The site considered here, on a PPOX class F420-dependent oxidoreductase from Nocardioides zeae, mixes grease with charge. A helical stretch displays leucines and a phenylalanine among several arginines, while the neighbouring strands and loops offer aromatic rings. A binder has to cover the nonpolar surface without stranding the charged groups around it.

Target sequence: MAPTTPASPPVADEKYVVLTTFTKDGRPKPTPVWIVPFEGAAAVWTVRDSWKVKRVRASGRVQVQGSDVRGKRTHGPTYAGVGRLLDDETSARVAREVVRKYGLFGRLTVLGSRLRRGGAGTVGILLEVERAEG

The starting design is a 91-residue minibinder that meets the target with three helices.

Starting sequence: SEIEDAEDLEDLIERLFADDLREVFELEERGEKGEEARRALGEMVEAIFEAMLAFLQQLAENSTNPKEKREIEELIEEIRAMMNIFDASDD

Predicted structure:
């Protein structure tokens, strides 16, 4: 697709989304997160030592939908697909996209997290998702 | 009616804390090494977030416009989420 890069899904432009990951027995665990467009897909940047990361590592199954900041009210279509944990270099590029999208608050948040948790304490999750058919 | 949308509040916070934000980012760019320097910078970041929350909480208490109050309370929630880095909710 040299003349056009696939566009990121529209959900990547949401200010907040609910990222749903799943337990081993298939129960949904929704978590509000920031999201960014990333390399024709979407990505989130998060704490490595977290349940959402453990679930993505175990199964990779994810859903994502636009939401308010608390993840209590959702809007727009649900996207479903696969989440993949990114290596450190790629995760740093996701963090740069967080700073680009969320401005000074994003930069302060990325800095604060890295200072509190160390450089390896955070990770990017690539979201290869499509609008779920109803 | 309303003059105080979320962008106005975010702009106000950025202006009020501009010097503190600049100092933090300048210290980050200098790249001083060592656990003590890293801890000190982390405390500055946390103090900035806490000061932003304190200011906004006071602003919400003094607001007499329900729509303005709701916008302030939403920004408070956003900053709390930033402090938690949007990580997992309690499971």
């Amino acid at each position: 697709m040299a003349p056009t890069t696939p566009a990121s899904p529209p959900v990547a432009d949401e200010k907040y989304v609910v990222l749903t990951t799943f337990t081993k027995d298939g129960r949904p665990k929704p978590t509000p997160v920031w999201i960014v467009p990333f390399e024709g897909a979407a990505a989130v940047w998060t704490v490595r030592d977290s349940w959402k990361v453990k679930r993505v590592r175990a199964s990779g199954r994810v859903q994502v939908q636009g939401s308010d900041v608390r993840g209590k009210r959702t809007h727009g279509p649900t996207y479903a697909g696969v989440g993949r944990l990114l290596d450190d270099e790629t995760s740093a590029r996701v963090a740069r996209e967080v700073v680009r999208k969320y401005g000074l608050f994003g930069r302060l948040t990325v800095l604060g997290s890295r200072l509190r948790r160390g450089g390896a304490g955070t990770v990017g999750i690539l979201l290869e998702v499509e609008r779920a058919e109803g | 009616s309303e003059i105080e949308d979320a962008e106005d509040l975010e702009d106000l916070i950025e202006r009020l804390f501009a010097d503190d934000l600049r100092e933090v980012f300048e210290l980050e760019e200098r790249g001083e090494k060592g656990e003590e320097a890293r801890r000190a910078l982390g405390e500055m970041v946390e103090a900035i977030f806490e000061a932003m929350l304190a200011f906004l909480q006071q602003l919400a208490e003094n607001s007499t416009n329900p729509k303005e109050k709701r916008e302030i309370e939403e920004l408070i929630e956003e900053i709390r989420a930033m402090m938690n880095i949007f990580d997992a909710s309690d499971d």

Every structure and outcome here is a computed view of the interface, and none comes from a lab measurement. Each candidate mutates the best binder so far, called the incumbent, and is compared with it. Residues numbered above 100 always belong to the target.

## Candidate 1: Ile48 in helix 2

As a result of p.Ile48Asn, predicted affinity drops sharply. The binder's Ile48 only grazes the target's Leu108, yet with asparagine there the complex cannot be placed with confidence. So slight a contact hardly explains the loss. Perhaps the isoleucine supports the binder's own fold, a job ill suited to a polar amide.

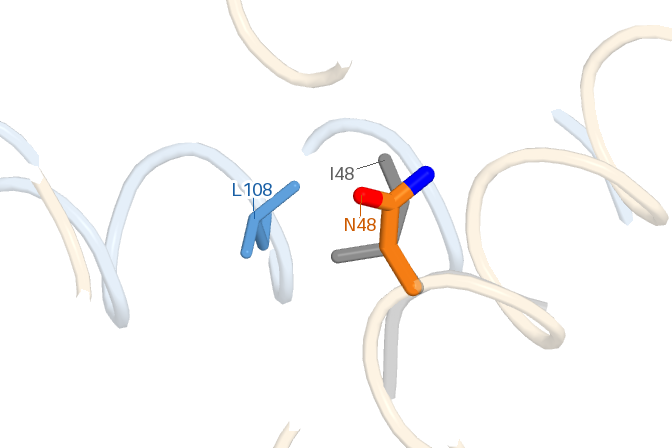
The p.Ile48Asn site beside Leu108, with the old side chain in gray, the new one in orange and target residues in blue. Throughout, dashed lines are the polar contacts of just the one model drawn; the text goes by what most predictions agree on, which may be fewer bonds.

## Candidate 2: Glu14 in helix 1

The p.Glu14Gln variant is predicted to bind about as well as the incumbent. Both side chains rest against the target's Leu104, which suggests that this contact has no need of a negative charge. The mutation is not kept.

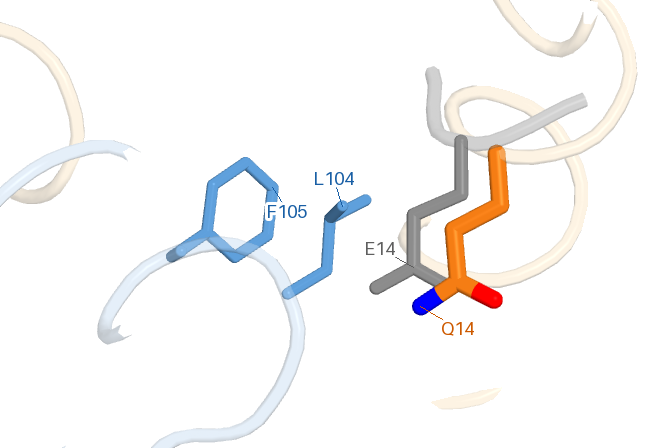
The p.Glu14Gln site with the target's Leu104 and Phe105.

## Candidate 3: Val45 in helix 2

With p.Val45Ala, the modelled grip on the target is far weaker. The binder's Val45 nestles against Leu108 and Leu111, while the alanine version yields no reliable arrangement of the complex. Removing two methyl groups probably leaves a gap in a close nonpolar fit.

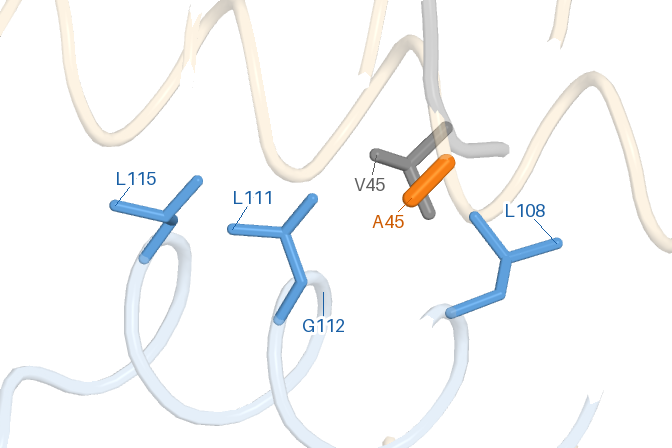
The p.Val45Ala site with the target's Leu108, Leu111, Gly112 and Leu115.

## Candidate 4: Ala81 in helix 3

When it comes to p.Ala81Phe, predicted binding gets much better. Alanine makes no consistent contact, but the phenyl ring reaches the target's Tyr16, Pro32, Val33, Trp34 and Val69. Covering this aromatic and aliphatic patch apparently outweighs the loss of a hydrogen bond from the binder's Glu78 to that same Tyr16. This candidate becomes the incumbent.

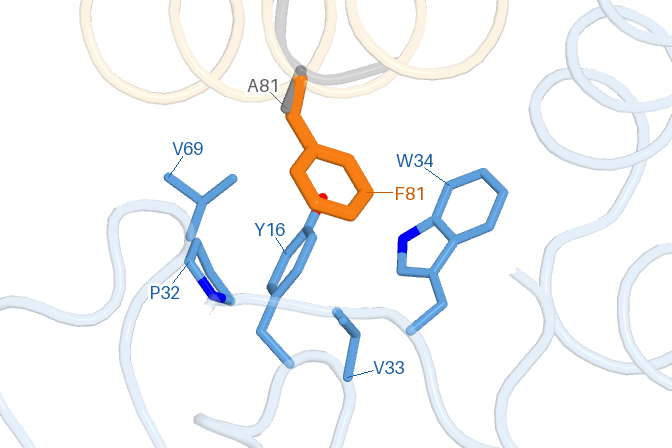
The p.Ala81Phe site with the target's Tyr16, Pro32, Val33, Trp34 and Val69.

## Candidate 5: Phe25 in helix 1

The outcome of p.Phe25Tyr is a large loss in computed binding. The binder's Phe25 lies across Arg107, Leu108 and Leu111, whereas tyrosine keeps only the arginine. The salt bridge from the binder's Glu29 to Arg107 also goes, though its Asp90 gains a hydrogen bond to the target's Trp51. The added hydroxyl may be hard to accommodate in this leucine-lined spot.

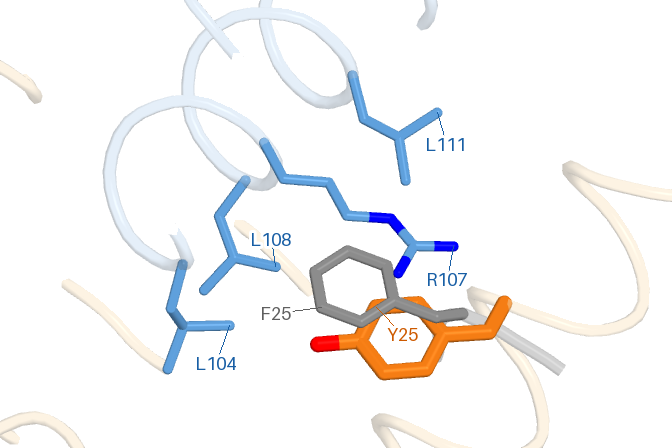
The p.Phe25Tyr site with the target's Leu104, Arg107, Leu108 and Leu111.

## Candidate 6: An acid at position 25

With p.Phe25Glu in place, predicted binding is far weaker than for the incumbent. Glutamate might seem a natural partner for Arg107, but it gives up the ring's contacts and merely brushes Arg114. Helix 1 appears to shift: the binder's Leu21 leaves Leu108, and its Glu28 loses the Arg107 salt bridge. Charge seems a poor substitute for nonpolar cover here.

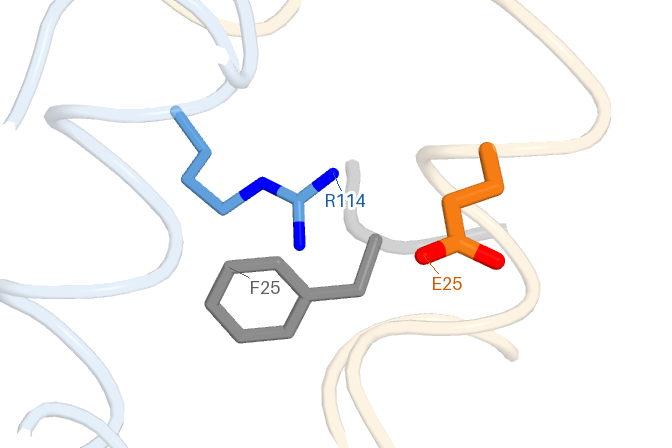
The p.Phe25Glu site near the target's Arg114, with the old binder laid onto the new pose.

## Candidate 7: Leucine at position 45

As a result of p.Val45Leu, predicted affinity falls steeply. In the incumbent, valine meets Leu108, Leu111 and Gly112, but leucine holds only Leu111. The binder's Phe49, Met52 and Phe81 each lose a contact too, and new ones from helix 3 do not compensate. Since alanine also fares badly, the position probably calls for valine's particular size and shape.

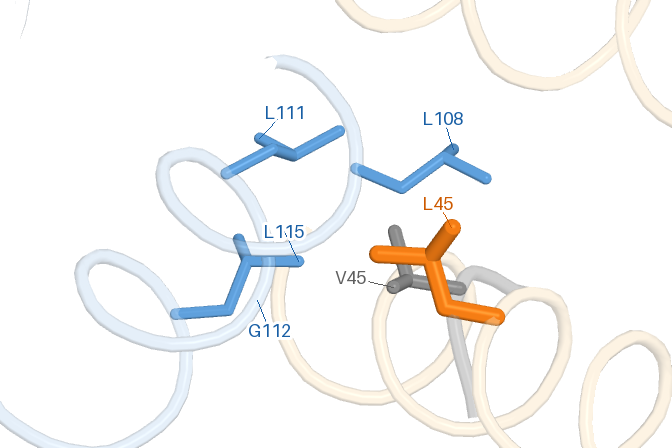
The p.Val45Leu site with the target's Leu108, Leu111, Gly112 and Leu115.

## Candidate 8: Tryptophan at position 25

The p.Phe25Trp variant is predicted to bind much worse. The indole still touches Arg107, Leu108 and Leu111, but the binder's Glu28 loses its salt bridge to Arg107 and its Val45 parts from Leu111. The larger ring may keep its own partners by crowding its neighbours away from theirs.

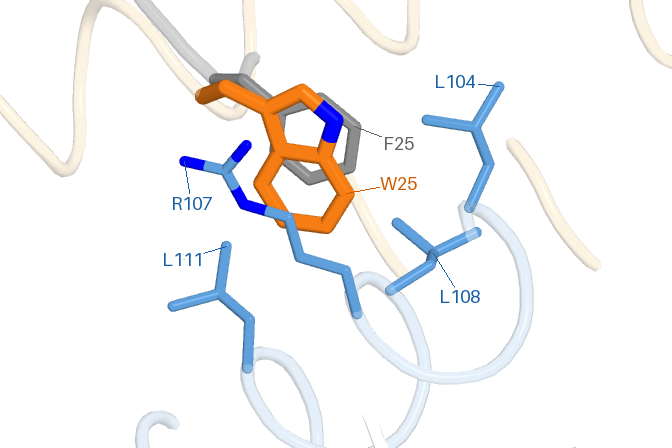
The p.Phe25Trp site with the target's Leu104, Arg107, Leu108 and Leu111.

## Candidate 9: Phe81 and Ala88

With p.Phe81Tyr/p.Ala88Leu, the binder is expected to grip far less well. Tyrosine stays against the target's Val33 and Trp34 and hydrogen bonds to the Trp34 backbone, but loses the target's Tyr16, Pro32 and Val69. In the binder's tail, Ala88 skims the target's Val47 and Arg117, while leucine finds no lasting partner. The ring's reduced coverage is a plausible cause, though neither mutation is tested alone.

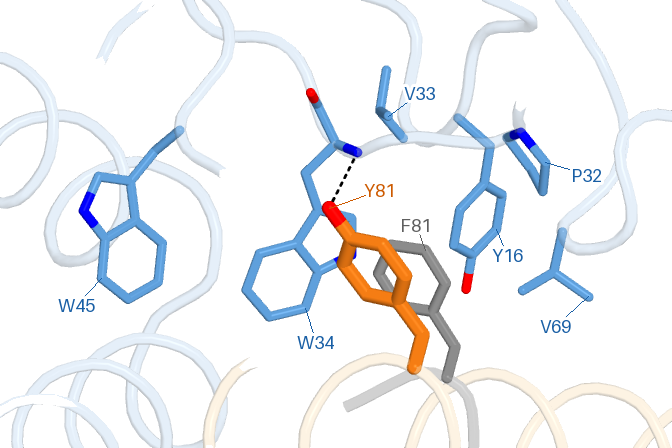
The p.Phe81Tyr site with the target's Tyr16, Pro32, Val33, Trp34, Trp45 and Val69.

## Candidate 10: Ser89 in the tail

For p.Ser89Gly, predicted binding stays where it was. Neither residue holds on to the target, so there is little to lose directly. A new contact between the binder's Leu21 and Leu104 brings no clear benefit, and serine stays.

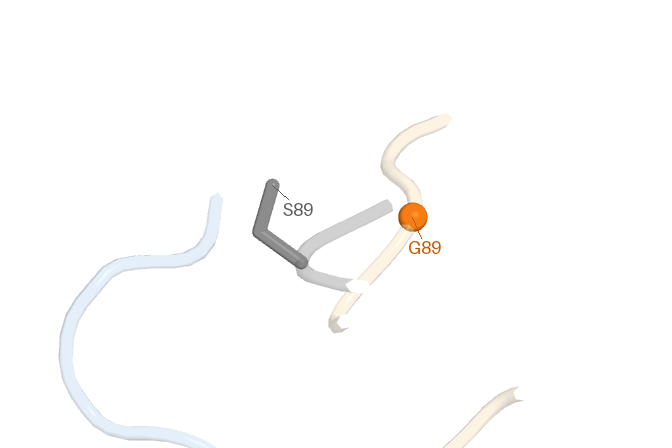
The p.Ser89Gly site, with the old binder laid onto the new pose and no target residue close enough to draw.

## Candidate 11: Phe49 in helix 2

The outcome of p.Phe49Val is a loss in modelled binding. The binder's Phe49 reaches Leu108 and Thr109, and valine seems too short to hold either. Despite some gains elsewhere, the binder's Val45 also lets go of Leu108 and its Met52 of Phe105, suggesting that the ring helps seat helix 2.

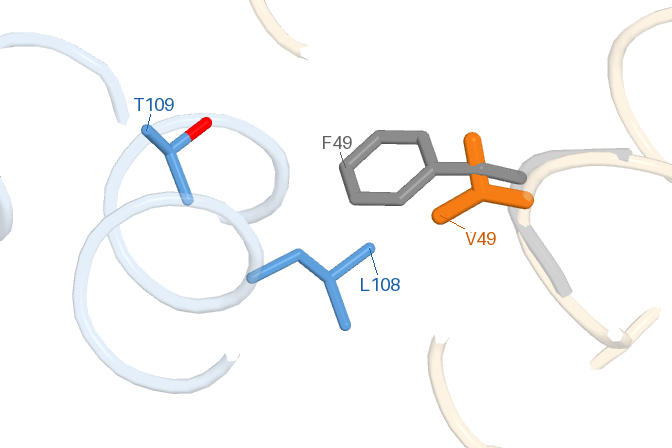
The p.Phe49Val site with the target's Leu108 and Thr109.

## Candidate 12: Phe25 and Glu74

With p.Phe25His/p.Glu74Arg in place, computed binding is much weaker than for the incumbent. Histidine keeps none of the phenyl ring's contacts, and arginine drops the glutamate's faint touch on the target's Val69. The binder's Leu21 and Glu28 lose the same partners as in candidate 6. That resemblance points toward the smaller, more polar ring at position 25, without isolating it.

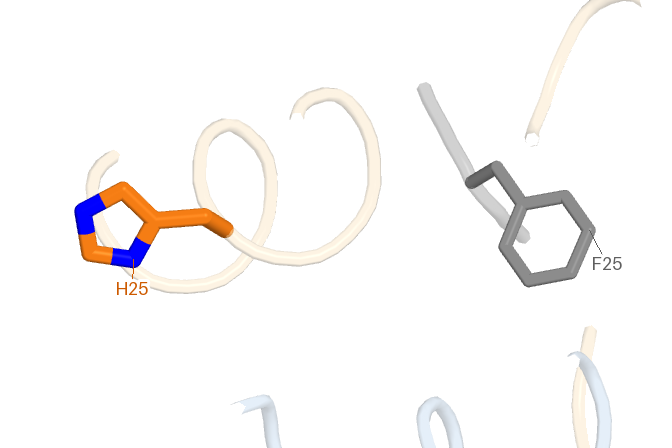
The p.Phe25His site, with the old binder laid onto the new pose and no target residue close enough to draw.

## Candidate 13: Met82 and Ile85

As a result of p.Met82Ala/p.Ile85Phe, predicted affinity decreases. The binder's Met82 spans the target's Trp34, Phe105 and Thr109, and alanine retains only the threonine. At position 85, phenylalanine keeps the target's Trp45 and Thr109 and adds its Thr46 and Val47, but gives up Trp34. Both positions thus abandon that tryptophan, which may matter more than the added strand contacts.

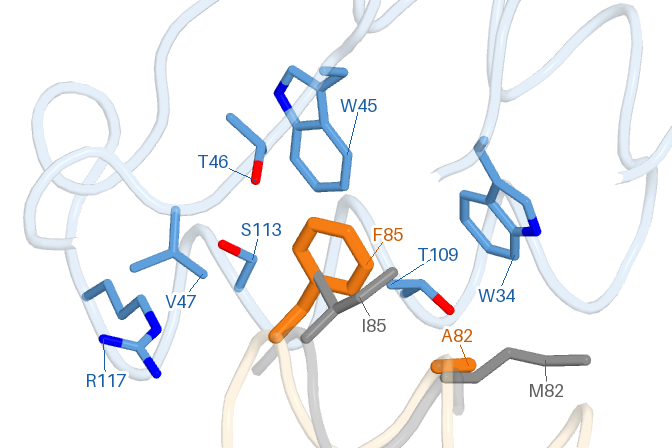
The p.Met82Ala/p.Ile85Phe sites with target residues including Trp34, Trp45, Thr46, Val47 and Thr109.

## Candidate 14: Arg38 and Phe86

The p.Arg38Gln/p.Phe86Tyr variant is predicted to bind better. In helix 2, glutamine keeps the arginine's contact with Leu115 but not its hydrogen bond to the Arg114 backbone. In helix 3, tyrosine preserves contact with Gly112 and Ser113 and extends to Arg116.

Removing a positive charge near the target's arginines could help, as could a polar-tipped ring beside Arg116. The credit cannot be divided, and both mutations pass into the new incumbent.

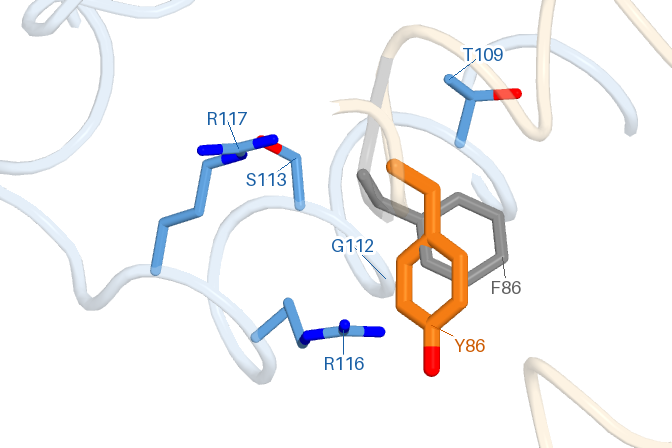
The p.Phe86Tyr site with the target's Thr109, Gly112, Ser113, Arg116 and Arg117.

## Candidate 15: Met82 on its own

With p.Met82Ala, the predicted grip is far weaker. Alanine still touches the target's Trp34 and makes a backbone hydrogen bond to Thr109, but no longer reaches Phe105. The binder's Ile13 and Met52 lose Phe105 as well, although its Leu75 picks it up. Methionine's long, flexible chain probably completes a nonpolar cluster around that ring, consistent with its loss of Phe105 in candidate 13.

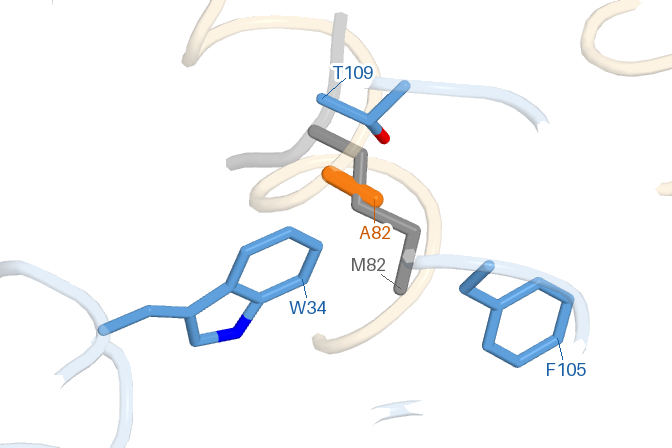
The p.Met82Ala site with the target's Trp34, Phe105 and Thr109.

## Candidate 16: Leu41 in helix 2

When it comes to p.Leu41Ala, modelled binding holds steady. Alanine still meets Leu115, and the binder's Val24 gains contact with Leu111. Leucine's extra bulk seems dispensable here, but the incumbent stands.

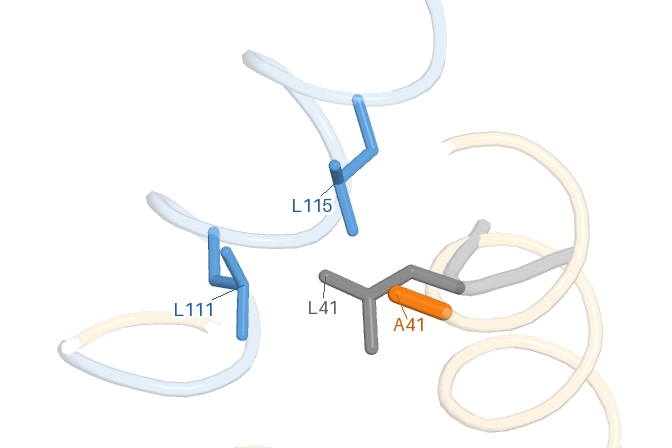
The p.Leu41Ala site with the target's Leu111 and Leu115.

## Candidate 17: Thr64 in a loop

The outcome of p.Thr64Ser is essentially no change in predicted binding. Neither side chain engages the target. Elsewhere, the binder's Tyr86 gains the target's Val47, while its Asp90 loses a hydrogen bond to the backbone of the target's Trp51. The mutation is not carried forward.

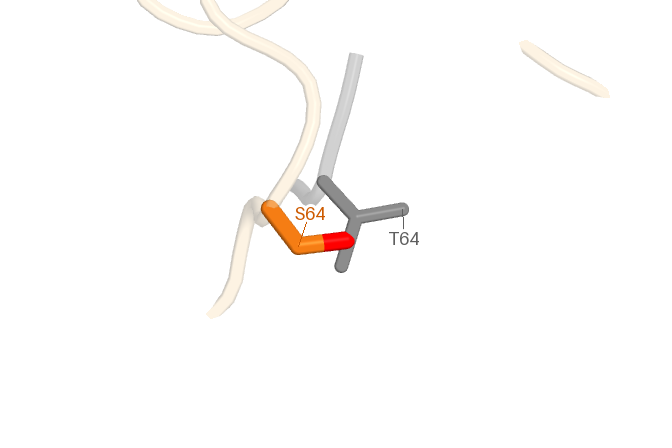
The p.Thr64Ser site, with no target residue close enough to draw.

## Candidate 18: Methionine at position 41

With p.Leu41Met in place, computed binding is about the same as for the incumbent. Methionine takes over the Leu115 contact, and the binder's Asp90 again loses its hydrogen bond without evident cost. Position 41 appears to accept nonpolar side chains of quite different sizes, and leucine remains.

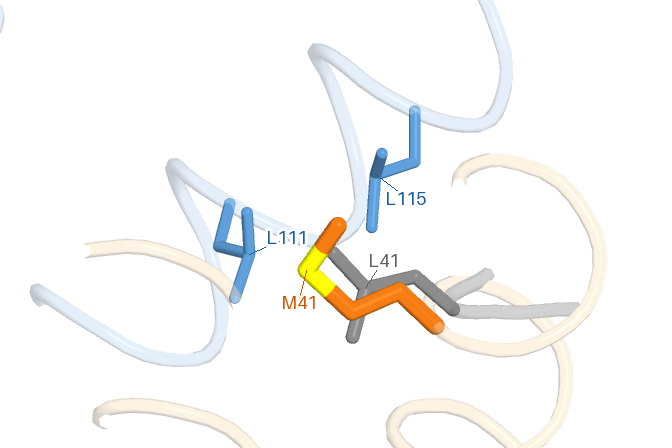
The p.Leu41Met site with the target's Leu111 and Leu115.

## Candidate 19: Gly42 in helix 2

After p.Gly42Met, predicted affinity holds. Glycine only just reaches Leu115, whereas methionine lies against Gly112, Leu115 and Arg116. The extra contacts bring no clear gain, for reasons they do not reveal, and the mutation is left behind.

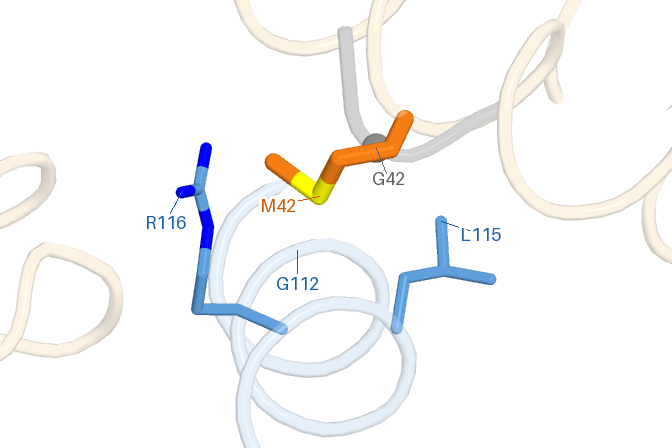
The p.Gly42Met site with the target's Gly112, Leu115 and Arg116.

## What this target wants

The best design is candidate 14, carrying p.Arg38Gln/p.Ala81Phe/p.Phe86Tyr. It is predicted to bind far better than the starting design, with a confidently modelled interface.

Final sequence: SEIEDAEDLEDLIERLFADDLREVFELEERGEKGEEAQRALGEMVEAIFEAMLAFLQQLAENSTNPKEKREIEELIEEIRFMMNIYDASDD

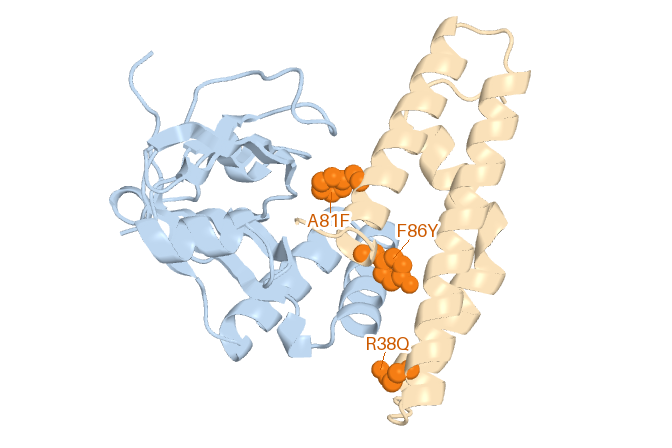
The whole final complex, with the target in pale blue, the binder in pale orange and side chains that differ from the start as orange spheres.

The predictions favor closely fitted nonpolar side chains over two adjoining surfaces. Against the target's leucine-rich helical stretch, the binder does best with phenylalanine at 25, valine at 45 and a large ring at 49, supported by isoleucine at 48. Over the patch around the target's Tyr16 and Trp34, the binder's Phe81 brings the largest predicted gain. Its Met82 links that patch to Phe105, with Ile85 alongside.

Polar groups suit the rim. In the final model, the binder's Glu10 and Glu78 pair with the target's Lys15, its Glu77 with the target's Arg70, its Glu28 and Glu29 with Arg107, and its Asp87 with Arg116, though none of these acids is mutated to test its worth. The binder's Gln38 and Tyr86 are favored as a pair, and its positions 14, 41, 42, 64 and 89 tolerate the changes tried.

The predictions argue against polar or larger replacements for the binder's Phe25, shrinking or enlarging its Val45, putting an amide at 48, and trimming its Phe49 or Met82. At the centre of this interface, they favor a side chain that fills its space while leaving its neighbours' contacts intact.